# Replacements in a nanobody modelled against UreE

The target was the urease accessory protein UreE from Nocardioidaceae, possibly a single domain of it.

Target sequence: MERAQIAISDVSRHRLRVVTDAGTECVVALPRGVHLSDGAVLSIEDDRAVVVRVEAREWLRIQAHDVSAALRLGHLAGHLHWRVRFQDQELWVGRDDLGADYLARLSTLLEDGAITILDGGCT

Starting nanobody (both chains are numbered sequentially, not by an antibody scheme): QVQLVESGGSLVQPGGSLRLSCAASGRTSSIRAMGWFRQAPGKEREFVAAIQWKGDSTNYADSAKGRFTLSRDNTKNTVYLQMNSLKPDDTAVYYCAATRYLIRSFSEEFFNYWGQGTQVTVSS

Predicted structure:
Amino acid sequence: MERAQIAISDVSRHRLRVVTDAGTECVVALPRGVHLSDGAVLSIEDDRAVVVRVEAREWLRIQAHDVSAALRLGHLAGHLHWRVRFQDQELWVGRDDLGADYLARLSTLLEDGAITILDGGCT
Amino acid sequence: QVQLVESGGSLVQPGGSLRLSCAASGRTSSIRAMGWFRQAPGKEREFVAAIQWKGDSTNYADSAKGRFTLSRDNTKNTVYLQMNSLKPDDTAVYYCAATRYLIRSFSEEFFNYWGQGTQVTVSS
């Protein structure tokens, strides 16, 4: 069974070109509103099947230590247009969206001890 | 605002021991963690060990666990790396590093202050 790896940013596209691990080039056309999931099976020509593998997003995980810190962190992340997830009492920020200066942007919160940078996460 | 000075690097035989020291001076009240990184010839700099001021929590890279012990002397703002059972693979420049951030990830990008490094060579 052939595998095609796609970026997580491409799972919502209705047309994309992929190359499988066997070297097959495929054009995938999906109806509007359909997203590809990791492990999705696509039927291709000659009754062959391709399994889709979605690349995991890398995250910077940040813990805020009180409500004030959480509000300050959330406001900053929103102002900078960072892509975020909320996981319990952590803010996860997509590493692809961080600029080179992101530690400078967080510096006041870090120096105040208001937040802790945790290990990274994957979806 | 913080200066770090390493000492103790030397030539040792395989199986030997060595103790590195790093003294911090300047605005040391801002330090939240100190530790050690190392860089072997032709390799990227890698984390070795760090101690967090709060709780005296120590963290070790897998390559250091069981052989290296990190300790600190708060009265002197000094950390020590006791390295036992040294192997040729431990040959590197060892850098002291410090951060003013609360961190649980010991990537070098989170460390604000760096020493100039001390050479450790493990060779017969």

All structures and outcomes were computed rather than measured, with each change judged from a model's prediction of the interface.

1. The first trial made the replacement E109M in CDR3 of the starting design, the initial template. Binder Glu109 had formed a hydrogen bond with target Tyr102. Computed binding went down sharply, and the template was kept. The model could not place the variant on the target with confidence. Methionine is a poor hydrogen-bond acceptor, so losing the carboxylate probably removed a polar anchor.

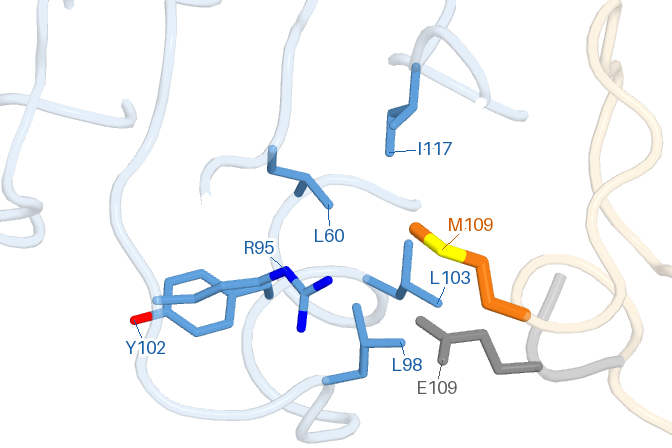
E109M near target Arg95, Tyr102 and Leu103, with the old side chain in gray, the new one in orange and target residues in blue. These views use one predicted model apiece and draw its polar contacts as dashes; the text follows the consensus of the predictions, so the two can differ.

2. S105N changed a CDR3 serine that only grazed target Ile117, Leu118 and Asp119. Predicted affinity was much higher, and the variant became the template. Asn105 formed a hydrogen bond with the backbone of target Leu118 and rested against Asp119, although binder Arg100 and Tyr101 lost their packing against target Glu111. The longer amide side chain apparently reached a partner that serine could not.

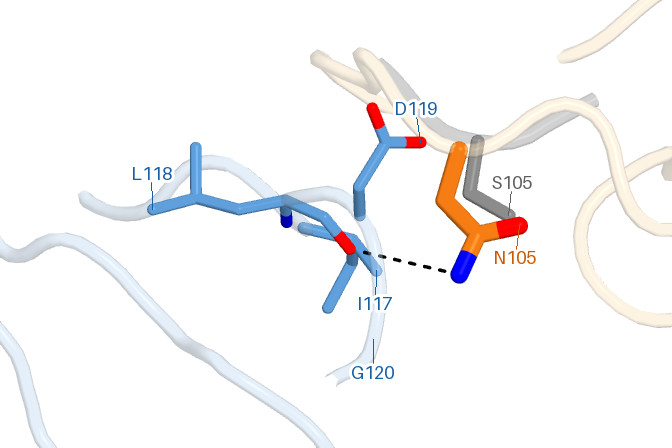
S105N beside target Ile117, Leu118 and Asp119.

3. N105M was combined with E109I. In the template, binder Asn105 contacted target Leu118 and Asp119, while Glu109 had a salt bridge to target Arg95 as well as its bond to Tyr102. The calculation strongly disfavored the pair, and it was discarded. No reliable complex emerged. Both replacements put nonpolar groups where polar bonds had been, and either could have caused the loss.

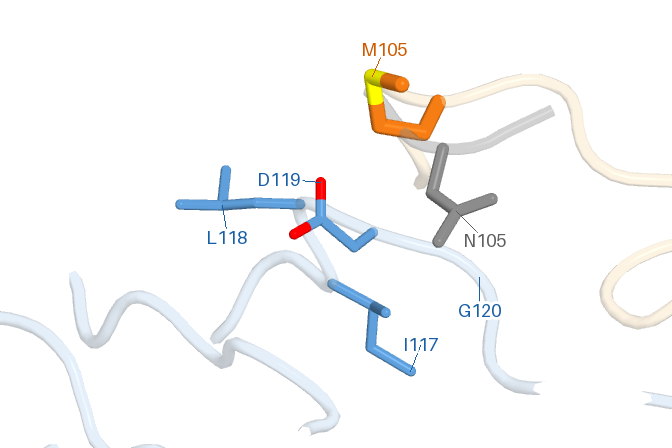
N105M next to target residues Ile117 through Gly120.

4. R104V altered a CDR3 arginine that lay against target Leu118 and made a backbone-to-backbone hydrogen bond with Ile117. By the model, the variant was far less likely to bind, so Arg104 stayed. Its position on the target was uncertain. Valine can make the same backbone bond, which suggests that the side chain mattered, perhaps through its length or its charge.

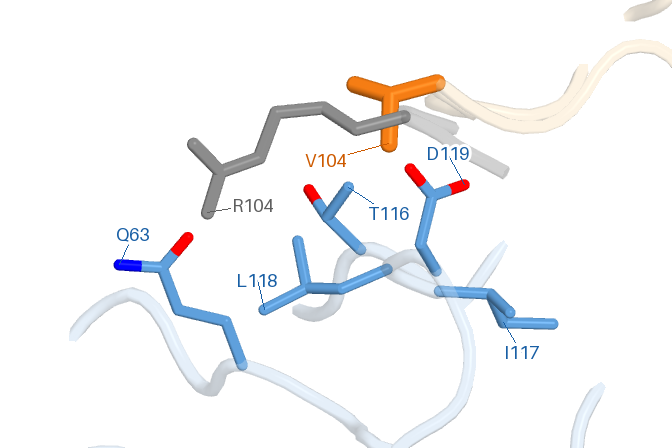
R104V with target Thr116, Ile117, Leu118 and Asp119.

5. This trial paired N105Y with E109A, changing the binder asparagine bonded to target Leu118 and the glutamate held by target Arg95 and Tyr102. Computed binding fell steeply, and the template stood. Again no dependable binding arrangement was found. Tyrosine may have been too bulky at position 105, but removing the glutamate had been very costly even on its own, so the tyrosine could not be judged separately.

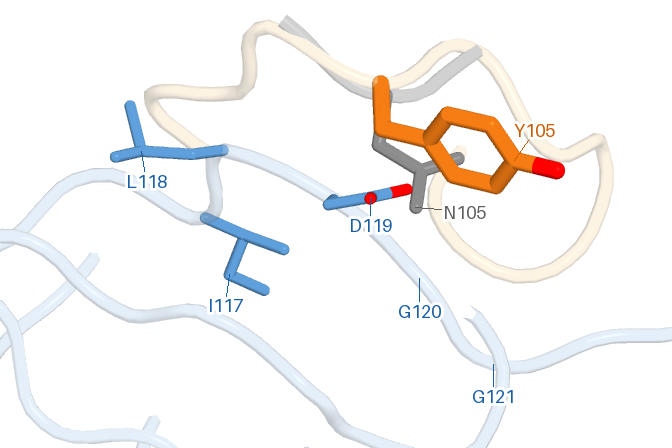
N105Y alongside target residues Ile117 through Gly121.

6. W53L replaced a CDR2 tryptophan that had no persistent contact with the target. Predicted affinity was essentially unchanged, and the replacement was not adopted. Leu53 made no lasting contact either, consistent with a position outside the interface.

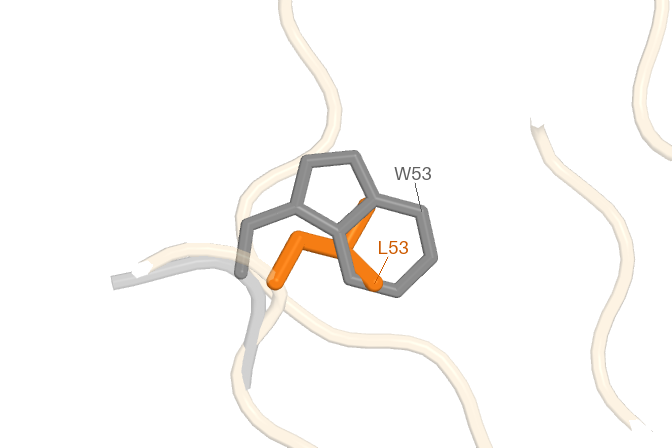
W53L, with no target residue close enough to be drawn.

7. L102M changed a CDR3 leucine that touched target Gly113 and Thr116 and shared a backbone hydrogen bond with Ile117. The calculation favored it, and it entered the template. Met102 kept those contacts, added a backbone bond to target Leu110 and reached Ile115. Binder Arg100 and Tyr101 regained their packing against target Glu111, and Tyr101 also met Ser107. An unbranched side chain may have let the loop settle closer.

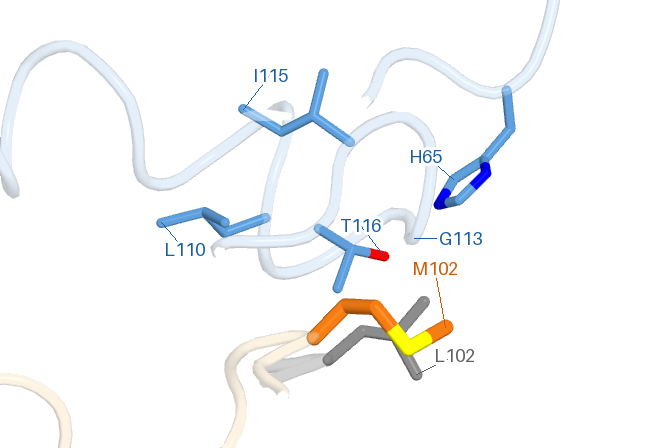
L102M among target Leu110, Gly113, Ile115 and Thr116.

8. R32K in CDR1 was tested with R100W in CDR3. Both binder arginines engaged target Glu111: Arg32 bonded to its backbone, and Arg100 lay against it and formed a salt bridge. Predicted affinity was far lower, and neither replacement was kept. The model gave no trustworthy placement. Tryptophan cannot form the salt bridge, a plausible cause, although the lysine may also have contributed.

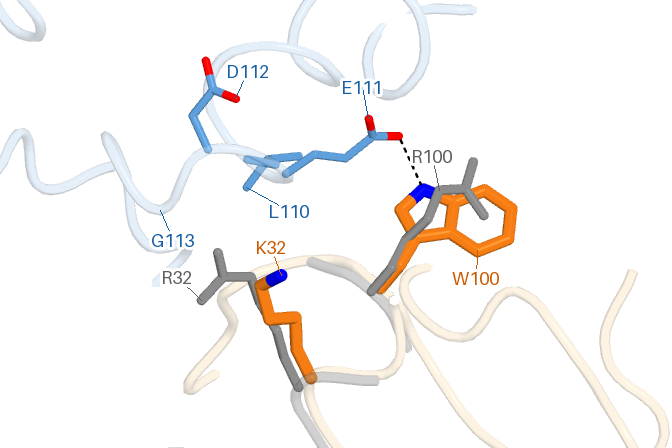
R100W and R32K around target Glu111 and its neighbors.

9. R32H changed only the binder arginine bonded to the backbone of target Glu111. Computed binding went down, so Arg32 remained. His32 preserved that bond, but binder Met102 lost contact with target Ile115, and Asn105 lost a backbone bond it had been making to target Ile117. The CDR1 arginine may therefore have helped to position CDR3.

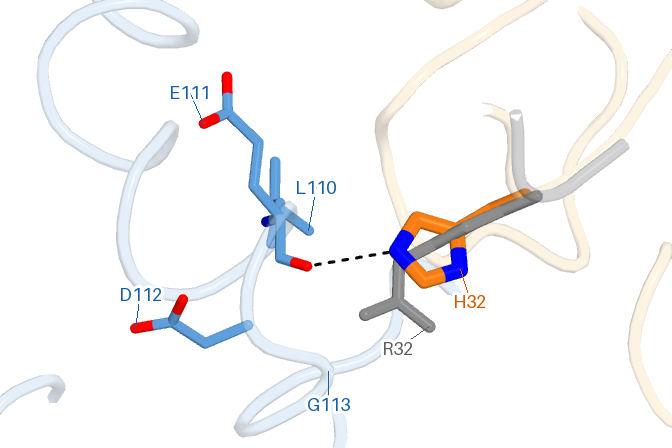
R32H near target Leu110, Glu111 and Asp112.

10. W53H was combined with M102S. Binder Trp53 had no steady target contact, whereas Met102 touched target Gly113, Ile115 and Thr116 and made backbone bonds to Leu110 and Ile117. The variant was more likely to bind, by the model, and became the template with both replacements. His53 remained out of steady contact. Ser102 gave up the packing against Gly113 and Ile115, but kept both backbone bonds and added a hydrogen bond to Thr116. That bond was a plausible source of the gain, though neither replacement was tested alone.

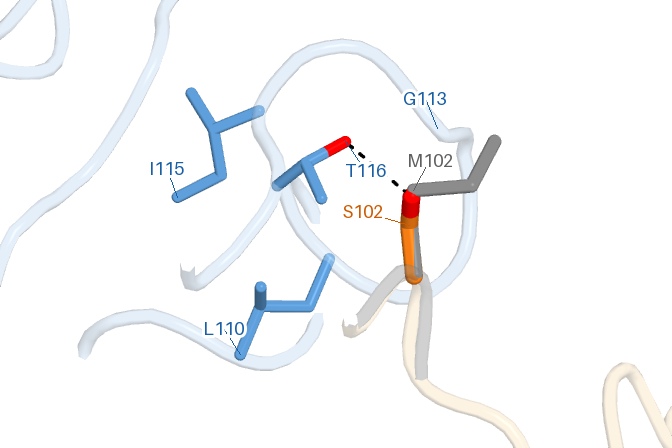
M102S near target Leu110, Gly113, Ile115 and Thr116.

11. F110W enlarged a CDR3 phenylalanine that sat against the hydrophobic target residues Leu60, Leu103 and Ile117. The calculation disfavored the replacement, and Phe110 was retained. Trp110 kept those partners and also reached target Tyr102 and Leu110, but binder Tyr101 lost its contact with target Leu103. The larger ring may have gained its contacts by crowding a neighbor.

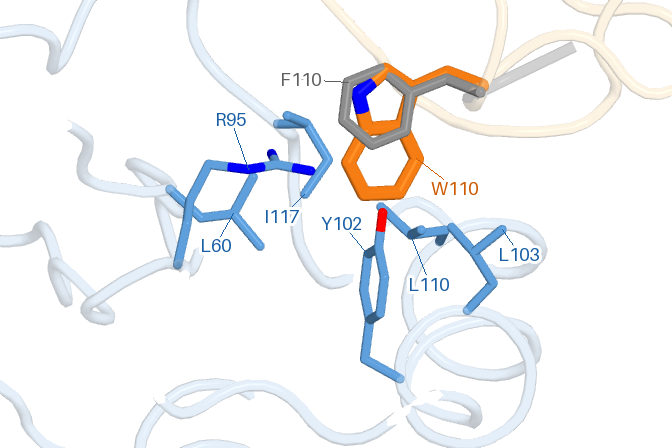
F110W among target Leu60, Tyr102, Leu103, Leu110 and Ile117.

12. R100N and Y101A changed adjacent CDR3 residues. Binder Arg100 had formed the salt bridge to target Glu111, and Tyr101 had covered the helical target residues Leu103, Ser107, Leu110 and Glu111. Computed binding dropped greatly, and the pair was rejected. The modelled placement was unreliable. A charge and a broad aromatic surface had been removed together, so their shares of the loss were unknown.

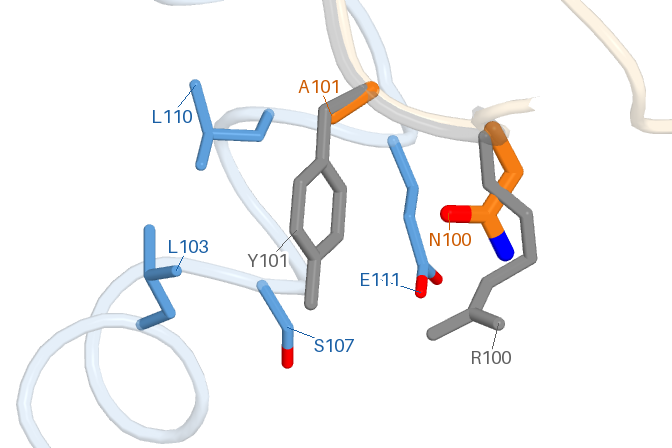
Y101A and R100N, laid onto the template's pose, near target Leu103, Ser107, Leu110 and Glu111.

13. R100K was paired with F110V, altering the binder's salt-bridge partner for target Glu111 and the ring that contacted target Leu60, Leu103 and Ile117. Predicted affinity was lower, and the template did not change. Lys100 maintained the salt bridge, but Val110 touched only Leu103. Binder Glu109 gained packing against target Tyr102 and Leu103, while Asn105 lost its contacts with target Ile117 and its bond to Leu118. An underfilled hydrophobic patch seemed the likelier cause, although the lysine could not be excluded.

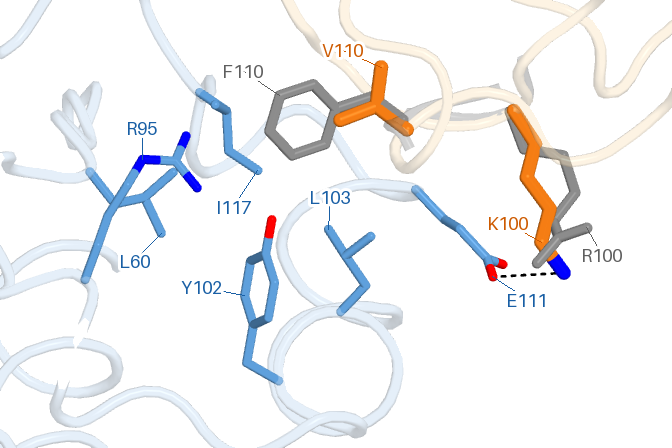
F110V and R100K with target Leu60, Leu103, Glu111 and Ile117.

14. Y101F removed the hydroxyl from the binder ring lying across target Leu103, Ser107, Leu110 and Glu111. Computed binding stayed about level, and the template kept its tyrosine. Phe101 touched the same residues, suggesting that the ring did the work.

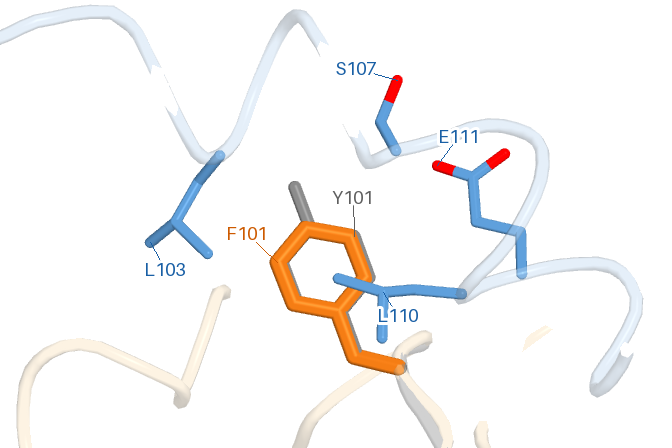
Y101F against target Leu103, Ser107, Leu110 and Glu111.

15. S102T was tested with F110Y. Binder Ser102 had hydrogen bonds to target Thr116 and to the backbone of Leu110 and Ile117, while Phe110 rested on target Leu60, Leu103 and Ile117. The model rated the variant much less likely to bind, and it was set aside. Thr102 kept the backbone bonds, but its hydroxyl bonded to the backbone of Leu110 instead of to Thr116. Tyr110 bonded to target Arg95 and Tyr102 but lost Leu60, and binder Asn105 no longer packed against Ile117. The new hydroxyl at 110 may have competed with binder Glu109 for its partners, but the contacts did not establish which replacement was responsible.

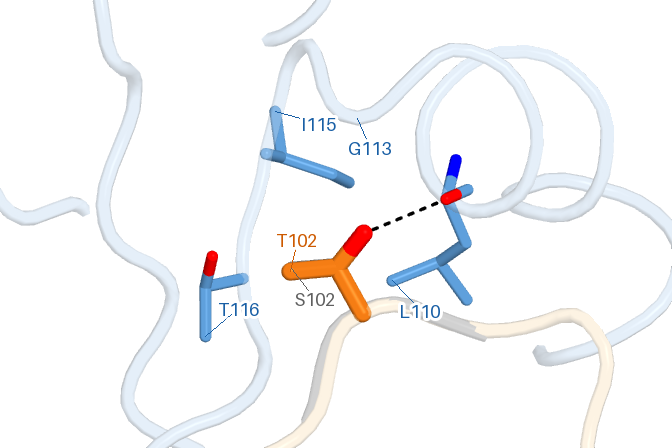
S102T beside target Leu110, Gly113, Ile115 and Thr116.

The best design overall came from trial 10 and differed from the start by W53H, L102S and S105N. Its predicted affinity was much higher than that of the starting design, and its interface was modelled with confidence.

Final sequence: QVQLVESGGSLVQPGGSLRLSCAASGRTSSIRAMGWFRQAPGKEREFVAAIQHKGDSTNYADSAKGRFTLSRDNTKNTVYLQMNSLKPDDTAVYYCAATRYSIRNFSEEFFNYWGQGTQVTVSS

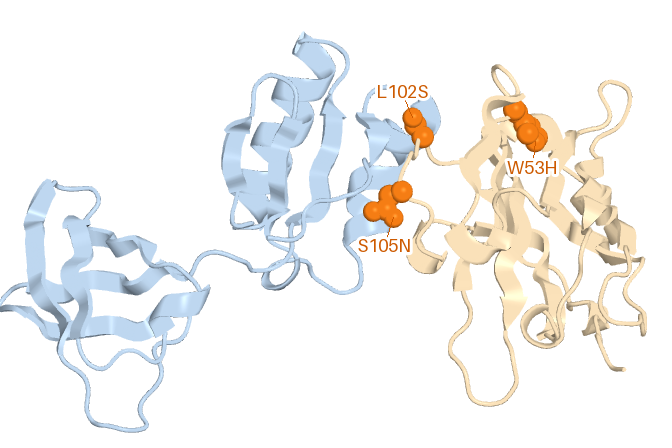
The final complex, with the target in pale blue, the binder in pale orange and the side chains that differ from the start as orange spheres.

The predictions favored a binder whose CDR3 carried most of the interface, with backbone hydrogen bonds from positions 102, 104 and 105 to the target strand at Ile117. Along this stretch, they favored serine at 102 facing target Thr116, arginine at 104 against Leu118, and asparagine at 105 reaching the Leu118 backbone. The target's hydrophobic surface was best matched by tyrosine or phenylalanine at binder position 101 and phenylalanine at 110. Its charged residues suited glutamate at binder position 109, facing target Arg95 and Tyr102, and a positive side chain at 100, facing target Glu111, with binder Arg32 in support. Binder position 53 appeared tolerant.

By the calculation, the changes to avoid were nonpolar residues at binder position 109, valine at 104, histidine at 32 and tryptophan at 110. Variants that removed the charge at 100, the ring at 101 or the amide at 105, or that put threonine at 102 or valine or tyrosine at 110, were also disfavored, but those replacements were tested only in pairs.